Mutating a minibinder against ubiquitin-fold modifier-conjugating enzyme 1

The binder covers a largely helical surface of archaeal ubiquitin-fold modifier-conjugating enzyme 1, where aromatic and aliphatic side chains lie among charged ones. The binder has 63 residues and forms two helices joined by a loop. Every structure and outcome here is a computed prediction, not a laboratory measurement.

Target sequence: MRTEDDLFYFLQCATVASPRDDDWLFRVKEEKYALEKFSEYLRFLEGNEWFTLGPIDERATRWKGVVNGWGYEFDMEMVLKDAYPTTPPAVRIPELMKYTDRKLDDSVLGLRICDMHMEQNFWWDEHSGIALYLKREVSYWVQSVIESMKEKGWI

Starting binder: SESLIEQIRAVLVRFSEIKRRWVRRFADGSIFDDDEDDEDLEEANALVEELFELLKELREEQQ

Structure prediction before any mutation:
Amino acid sequence: MRTEDDLFYFLQCATVASPRDDDWLFRVKEEKYALEKFSEYLRFLEGNEWFTLGPIDERATRWKGVVNGWGYEFDMEMVLKDAYPTTPPAVRIPELMKYTDRKLDDSVLGLRICDMHMEQNFWWDEHSGIALYLKREVSYWVQSVIESMKEKGWI
Amino acid sequence: SESLIEQIRAVLVRFSEIKRRWVRRFADGSIFDDDEDDEDLEEANALVEELFELLKELREEQQ
């Protein structure tokens, strides 16, 4: 949380548009810009580009890529549903999902159904975007799953 | 340090101002298919580079 996460708000998007809106492709342009800058940040300050993602359809509602970090590499998929960006992206990392009961989808409402942090879980808003979600949710989820797998000797 | 955090926040404020202007041009029906001559994009890129340097300094200070 805290100061460090607040410094990543430069990854936000100004355009509020869903896939069916006329302004959707402007939102996609902002998303790609933010992802590019996040990738540059990762190379510059973390020494490794944790995420690569690219659209696979004309409207950029389906994305595929790779998470590469913390010693491992896994395929990842992302869908921007009709309610996006009211709700966060639907991210799936199949190779990791079979090792945990906690899904990234559980954090879609900002609830994470996890524990007692429901009030703090609505940090997501319509200006957040893919890159910020990768930073604030996916990166920590992946690290948590990998650490659990190491503790259990699975990797 | 407080000074580095203040500098970072100033960069972020300026970046937000540029981003809002960029969005207003879309809303006005201005087309921006060619990023090569976009002065706002160029300034945004420069601010991001400045931000990265400040974040690096902050991290080094905290080590």

Each variant is built on, and compared with, the best design so far, called the incumbent. Mutated residues always belong to the binder, and the partners they touch belong to the target. Mutations come in groups, so explanations are inferences.

The first variant carries F26I, L51Q and E53V. Binder Phe26 lies against the target's own Phe26, Leu51 against Phe10 and Glu53 against Phe44. The set is predicted to be very harmful. No reliable pose emerges, perhaps because nonpolar cover is lost from the target's rings.

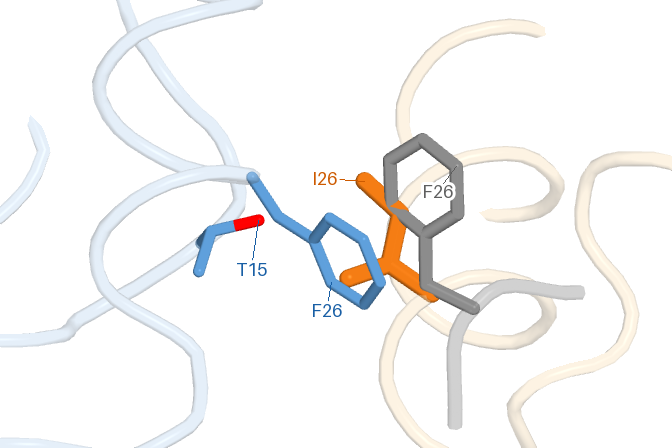
F26I near target Thr15 and Phe26, with the old side chain gray, the new one orange and target residues blue. In every panel, a dashed line is a polar contact in that particular model; some don't hold up in repeat predictions, and the text doesn't count them.

Next come F32D, V48A and L55F. The backbone of loop residue Phe32 hydrogen-bonds to target Lys29, while in the second helix Val48 meets Lys37 and Leu55 meets Leu7 and Tyr41. Affinity is expected to fall sharply. The binder cannot be placed with confidence, and reshaping its hydrophobic face may be responsible.

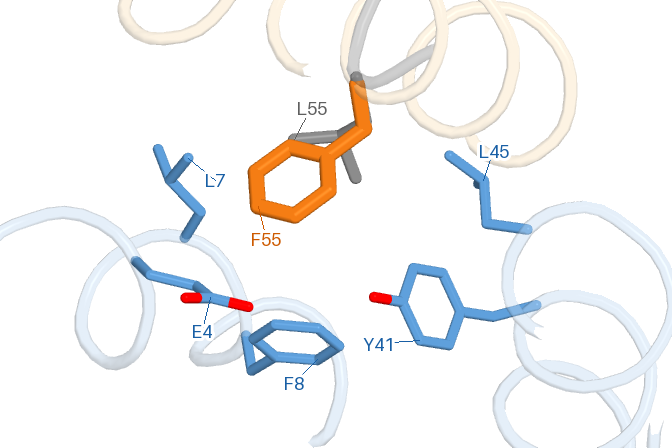
L55F among target Leu7, Tyr41 and Leu45.

V23I, F26Q and E36R change a first-helix valine touching target Ala14, the loop ring on target Phe26, and a glutamate with no lasting partner. This variant is expected to enhance affinity and becomes the incumbent. Ile23 reaches Glu30, Gln26 only grazes the target, and Arg36 stays free. Binder Lys19 gains a salt bridge to Glu30 and packs against Tyr33, suggesting a better-seated first helix.

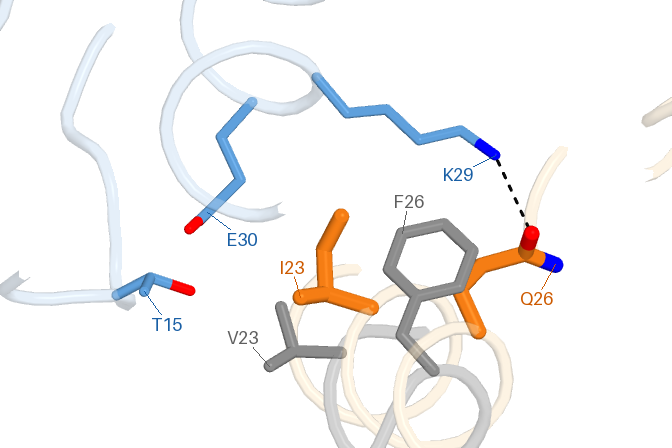
V23I and F26Q with target Thr15, Lys29 and Glu30.

F15N, I23L and F52G alter Phe15, which rests on target Phe10 and Tyr33; Ile23, on Glu30; and Phe52, on Phe10, Glu40, Tyr41, Phe44 and Leu45. The predicted harm is large. No dependable complex forms, plausibly because asparagine and glycine cannot fill the space the rings leave.

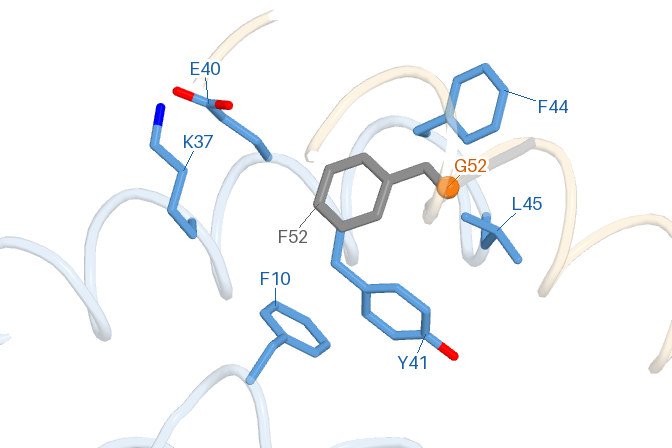
F52G facing target Phe10, Tyr41, Phe44 and Leu45.

Another variant combines R20F, A27E, G29V and I31V. Arg20 brushes target Ala14, Ala27 touches Phe26, Gly29 has no regular partner, and Ile31 leans on Leu25. The combination is predicted to be helpful and takes over as incumbent. Phe20 packs on Ala14, Glu27 stays on Phe26, and Val29 skims Leu25. Val31 nestles among Val28, Pro55, Glu58 and Ala60, with a backbone hydrogen bond to Lys32, while binder Phe32 gains Ile56, Asp57 and Glu58. This broader loop contact probably outweighs binder Arg59 leaving Leu45.

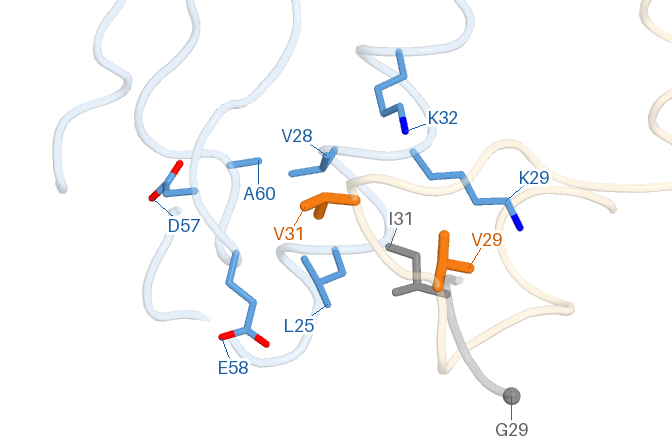
I31V and G29V with target Leu25, Val28, Lys32, Glu58 and Ala60.

S16N, F32Y, N45E and R59K follow. Ser16 grazes target Tyr9, and Phe32 covers Ile56 through Glu58. Asn45 hydrogen-bonds to Tyr33 and Lys37, and Arg59 bonds to Tyr41 and pairs with Glu46. These mutations are expected to reduce affinity greatly. The pose becomes uncertain; lysine keeps arginine's charge but may miss its hydrogen-bond geometry.

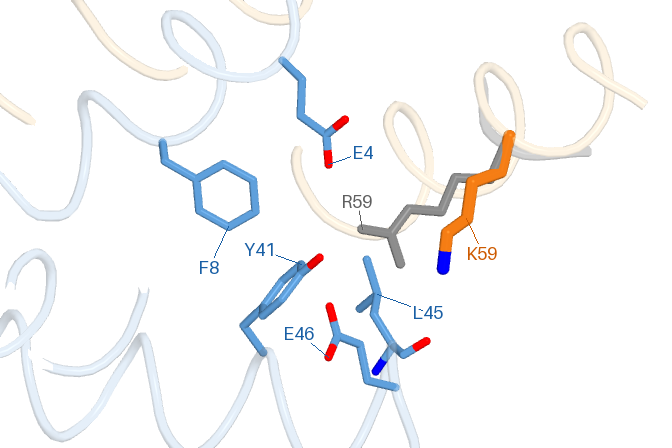
R59K near target Tyr41 and Glu46.

In L12I, K19A and L55F, Leu12 starts on target Phe10 and Leu55 on Leu7, Tyr41 and Leu45. Lys19 engages Glu30, Tyr33 and the Gln12 backbone. The variant is predicted to be harmful. Ile12 adds Leu7 and Tyr9, and Phe55 adds Phe10, but Ala19 holds nothing, and binder Trp22 and Ile23 lose backbone hydrogen bonds to Lys29. Extra packing apparently fails to repay the polar losses.

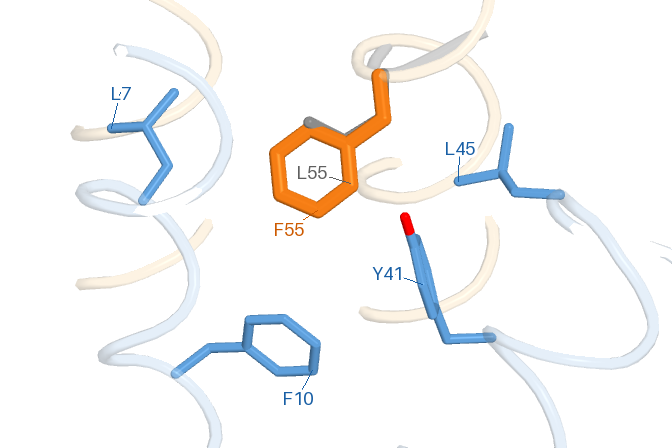
L55F with target Leu7, Phe10, Tyr41 and Leu45.

D34E, V48N and K56R affect Val48, packed on target Lys37, and residues that only skim Lys32 and Leu45, respectively. A steep drop in affinity is expected. The model finds no convincing placement, possibly because asparagine suits the hydrocarbon stem of Lys37 poorly.

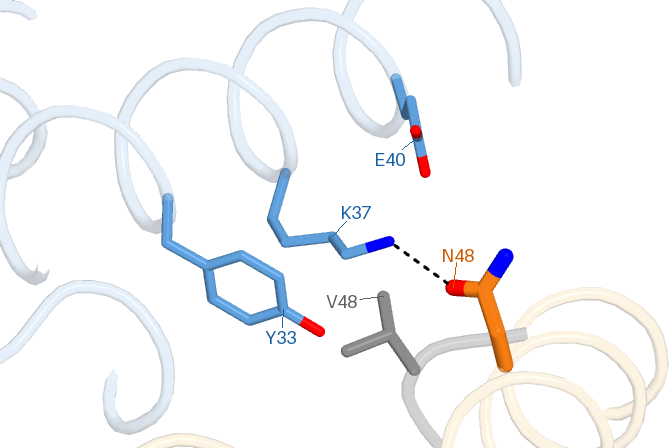
V48N beside target Tyr33, Lys37 and Glu40.

I8L, K19V, D34E and L55Y replace Ile8, on target Leu7, along with the salt-bridging Lys19, peripheral Asp34, and Leu55 in its hydrophobic patch. Together they are predicted to be very harmful. The binding mode is unresolved. Valine cannot pair with Glu30, and tyrosine may crowd the patch.

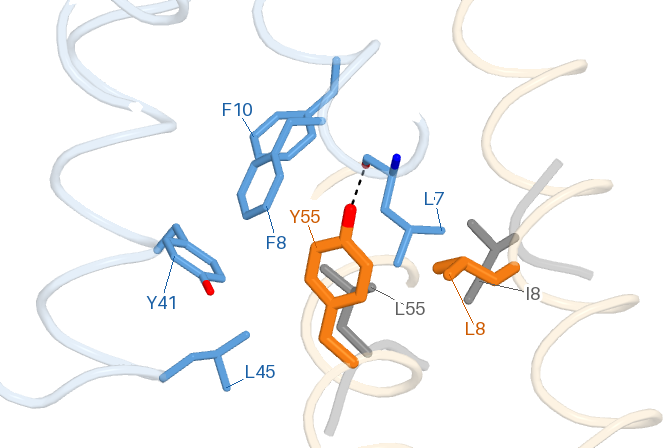
L55Y and I8L with target Leu7, Phe10, Tyr41 and Leu45.

The next variant has I5P, I23Q, L58Q and Q62D. Ile5 and Gln62 lack steady partners, and Leu58 grazes target Leu7. Ile23, in this incumbent, packs on Phe26, Lys29 and Glu30 and bonds to Lys29 through its backbone. Predicted affinity falls heavily. No pose is trustworthy; glutamine may pack poorly at 23, and proline may disturb the helix.

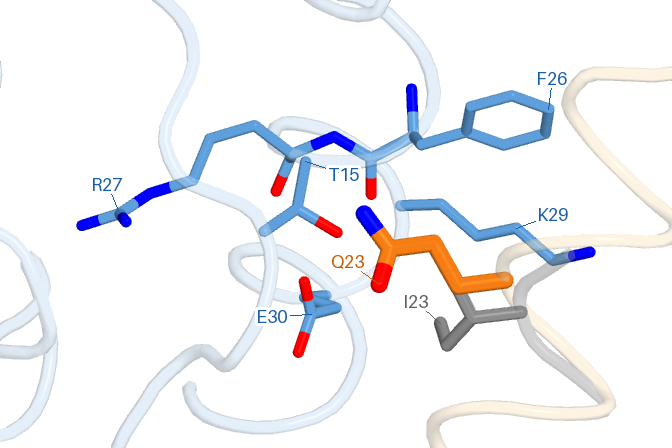
I23Q near target Phe26, Lys29 and Glu30.

R9G, L12Q and L55I change Arg9, barely reaching target Arg2, and the leucines on Phe10 and around Tyr41. The result is predicted to be strongly harmful, leaving no clear pose. Glycine tends to weaken helices, and glutamine puts a polar group against a nonpolar ring.

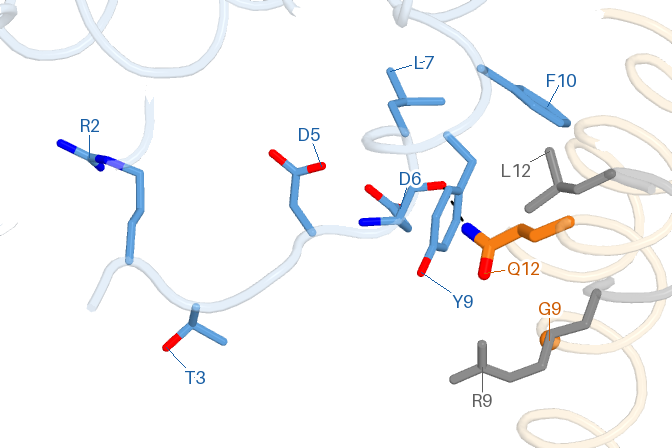
L12Q and R9G with target Arg2, Leu7, Tyr9 and Phe10.

K19Y, S30W, V31N and Q62V replace the lysine paired with target Glu30, the valine beside Val28 and Pro55, and unengaged Ser30 and Gln62. This is expected to reduce affinity substantially. Trp30 finds target Leu25, Glu58 and Arg59, but Tyr19 keeps only Tyr33 and Asn31 disengages. The new contacts seem a poor trade for those anchors.

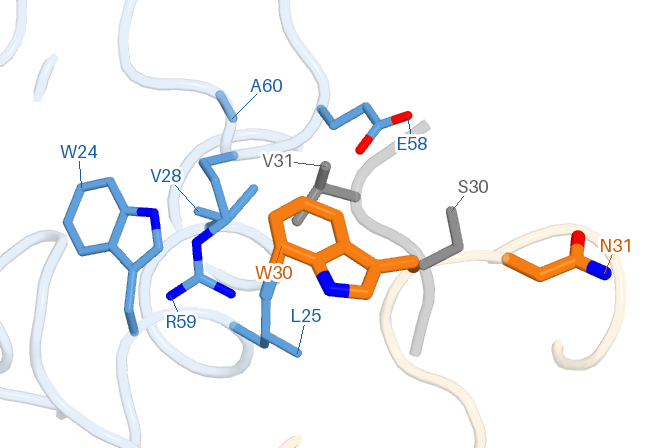
V31N and S30W with target Leu25, Val28, Glu58 and Ala60.

With I8M, L12K, I23Q and F32I, the old residues touch target Leu7, Phe10, the Phe26 region and Ile56 through Glu58, respectively. The prediction is severely harmful, with no settled complex. Polar replacements at 12 and 23 are plausible causes.

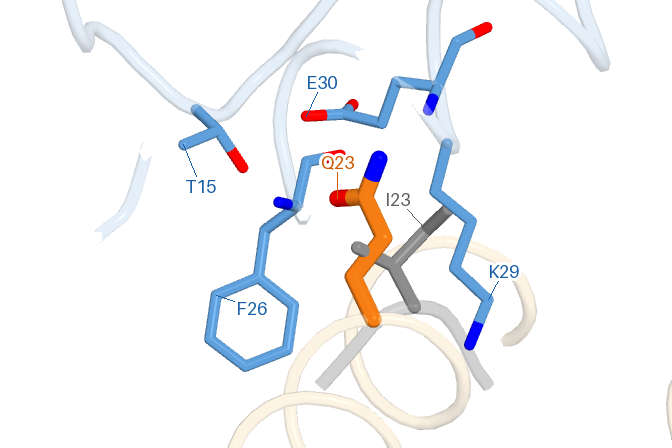
I23Q facing target Thr15, Phe26, Lys29 and Glu30.

I8D, Q26M, S30N and L58R involve Ile8 on target Leu7, Gln26 brushing Phe26 and Lys29, free Ser30, and Leu58 grazing Leu7. Affinity is expected to drop markedly. The binder's position is in doubt, perhaps because charges now flank nonpolar Leu7.

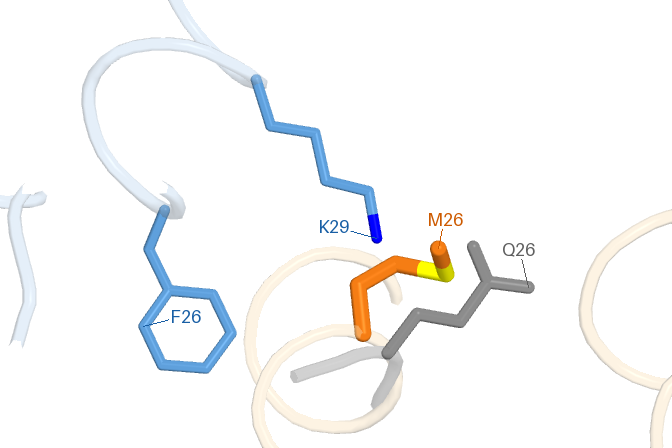
Q26M beside target Phe26 and Lys29.

Q7R, L41H, V48A and R59E change noncontacting Gln7, Leu41 on target Tyr33, Val48 on Lys37, and Arg59 at Tyr41 and Glu46. They are predicted to be highly harmful. No credible pose remains; Glu59 would likely repel Glu46, and alanine offers less packing.

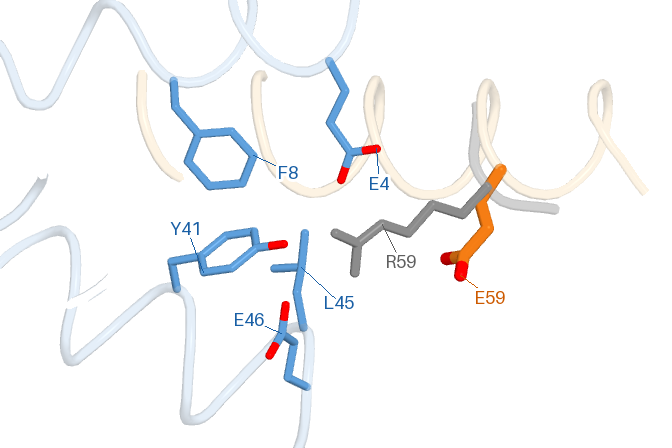
R59E near target Tyr41 and Glu46.

I5T, E27N and F32W alter free Ile5, Glu27 on target Phe26, and Phe32 on Ile56 through Glu58. A large reduction in affinity is expected. None of the replacements holds a steady contact, and binder Lys19 loses its salt bridge. Tryptophan may be too bulky to seat the loop.

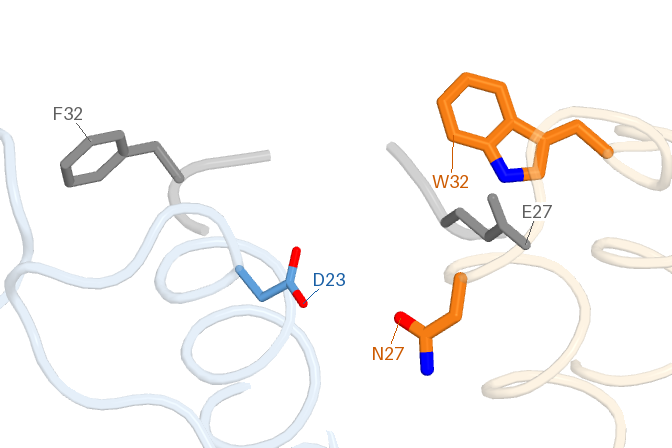
F32W and E27N with target Asp23.

I5T returns with I23E, R24I and V29S. Ile23 lies on target Phe26, Lys29 and Glu30, Arg24 pairs with Asp23 and packs on Phe26, and Val29 skims Leu25. The variant is predicted to do great harm and lacks a reliable pose. It plausibly sets one carboxylate against Glu30 while leaving Asp23 unpaired.

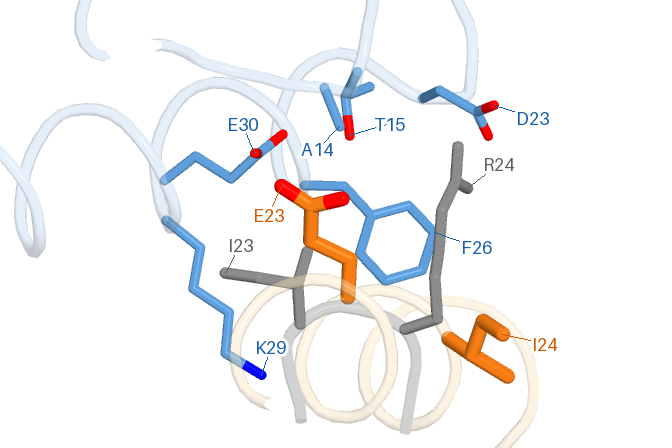
I23E and R24I with target Asp23, Phe26 and Glu30.

I23T, R24E and L55F revisit the same isoleucine and arginine, plus the leucine on target Leu7, Tyr41 and Leu45. These are expected to reduce affinity sharply. The binder shifts: Thr23 only grazes Ala14 and Thr15, Glu24 disengages, and Lys19 leaves Glu30 and Tyr33. Phe55 again adds Phe10, apparently without making up for the loosened first helix.

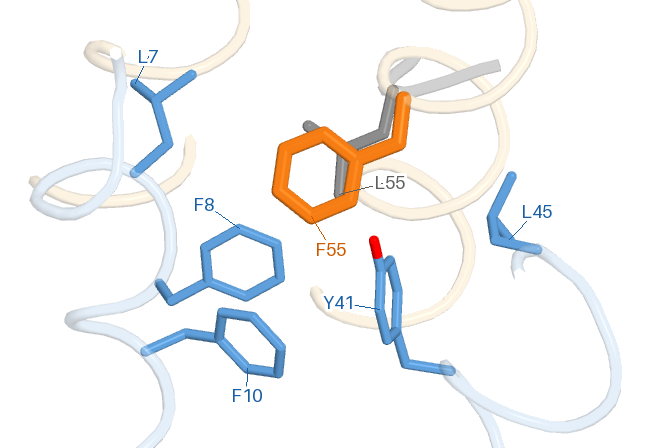
L55F amid target Leu7, Phe8, Phe10 and Tyr41.

R24E, Q26S and V31L change the arginine paired with target Asp23, the glutamine skimming Phe26 and Lys29, and the valine beside Val28 and Pro55. The set is predicted to be harmful. Ser26 packs on Phe26 and hydrogen-bonds to Lys29, and Leu31 trades Pro55 for Leu25. Glu24 has no partner, however, and binder Trp22 and Ile23 lose their backbone bonds to Lys29, which may explain the decline.

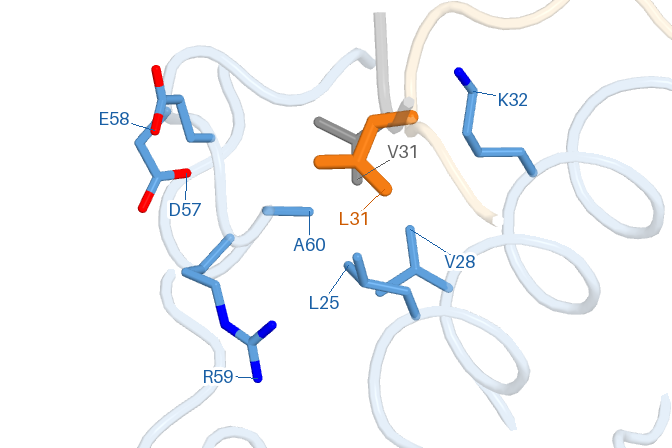
V31L with target Leu25, Val28, Lys32, Glu58 and Ala60.

The best design overall carries V23I, F26Q and E36R together with R20F, A27E, G29V and I31V. Its interface is modelled with confidence, and its predicted affinity is far above that of the start.

Final binder: SESLIEQIRAVLVRFSEIKFRWIRRQEDVSVFDDDRDDEDLEEANALVEELFELLKELREEQQ

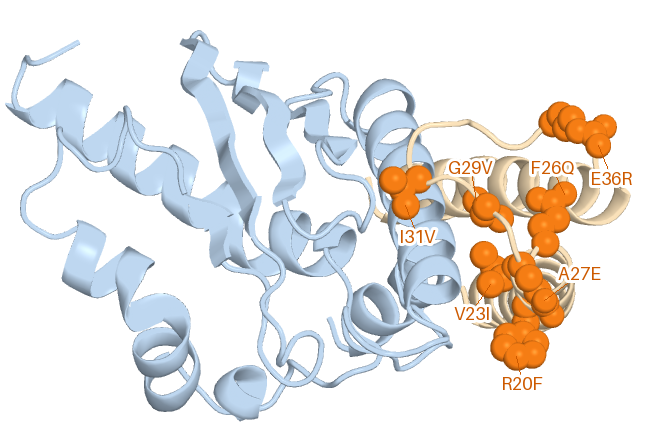
The final complex, with the target pale blue, the binder pale orange and side chains that differ from the start as orange spheres.

For this target, the predictions favor nonpolar binder residues over the patch formed by target Leu7, Phe10, Tyr33, Tyr41 and Leu45: aliphatic at 8, 12, 41, 51 and 55, and aromatic at 15 and 52. They also favor binder Ile23 against target Phe26, Lys29 and Glu30, Val48 on Lys37, and a compact Val31 with Phe32 against the target's Pro55 to Ala60 stretch.

Around that packing, they favor binder Lys19, Arg24 and Arg59 opposite target Glu30, Asp23 and Glu46, with Asn45 bonding to Tyr33 and Lys37. Although no mutation is tested alone, the pattern argues against removing or reversing those charges, making packed positions polar, or adding bulk at 31, 32 and 55 simply to gain contacts.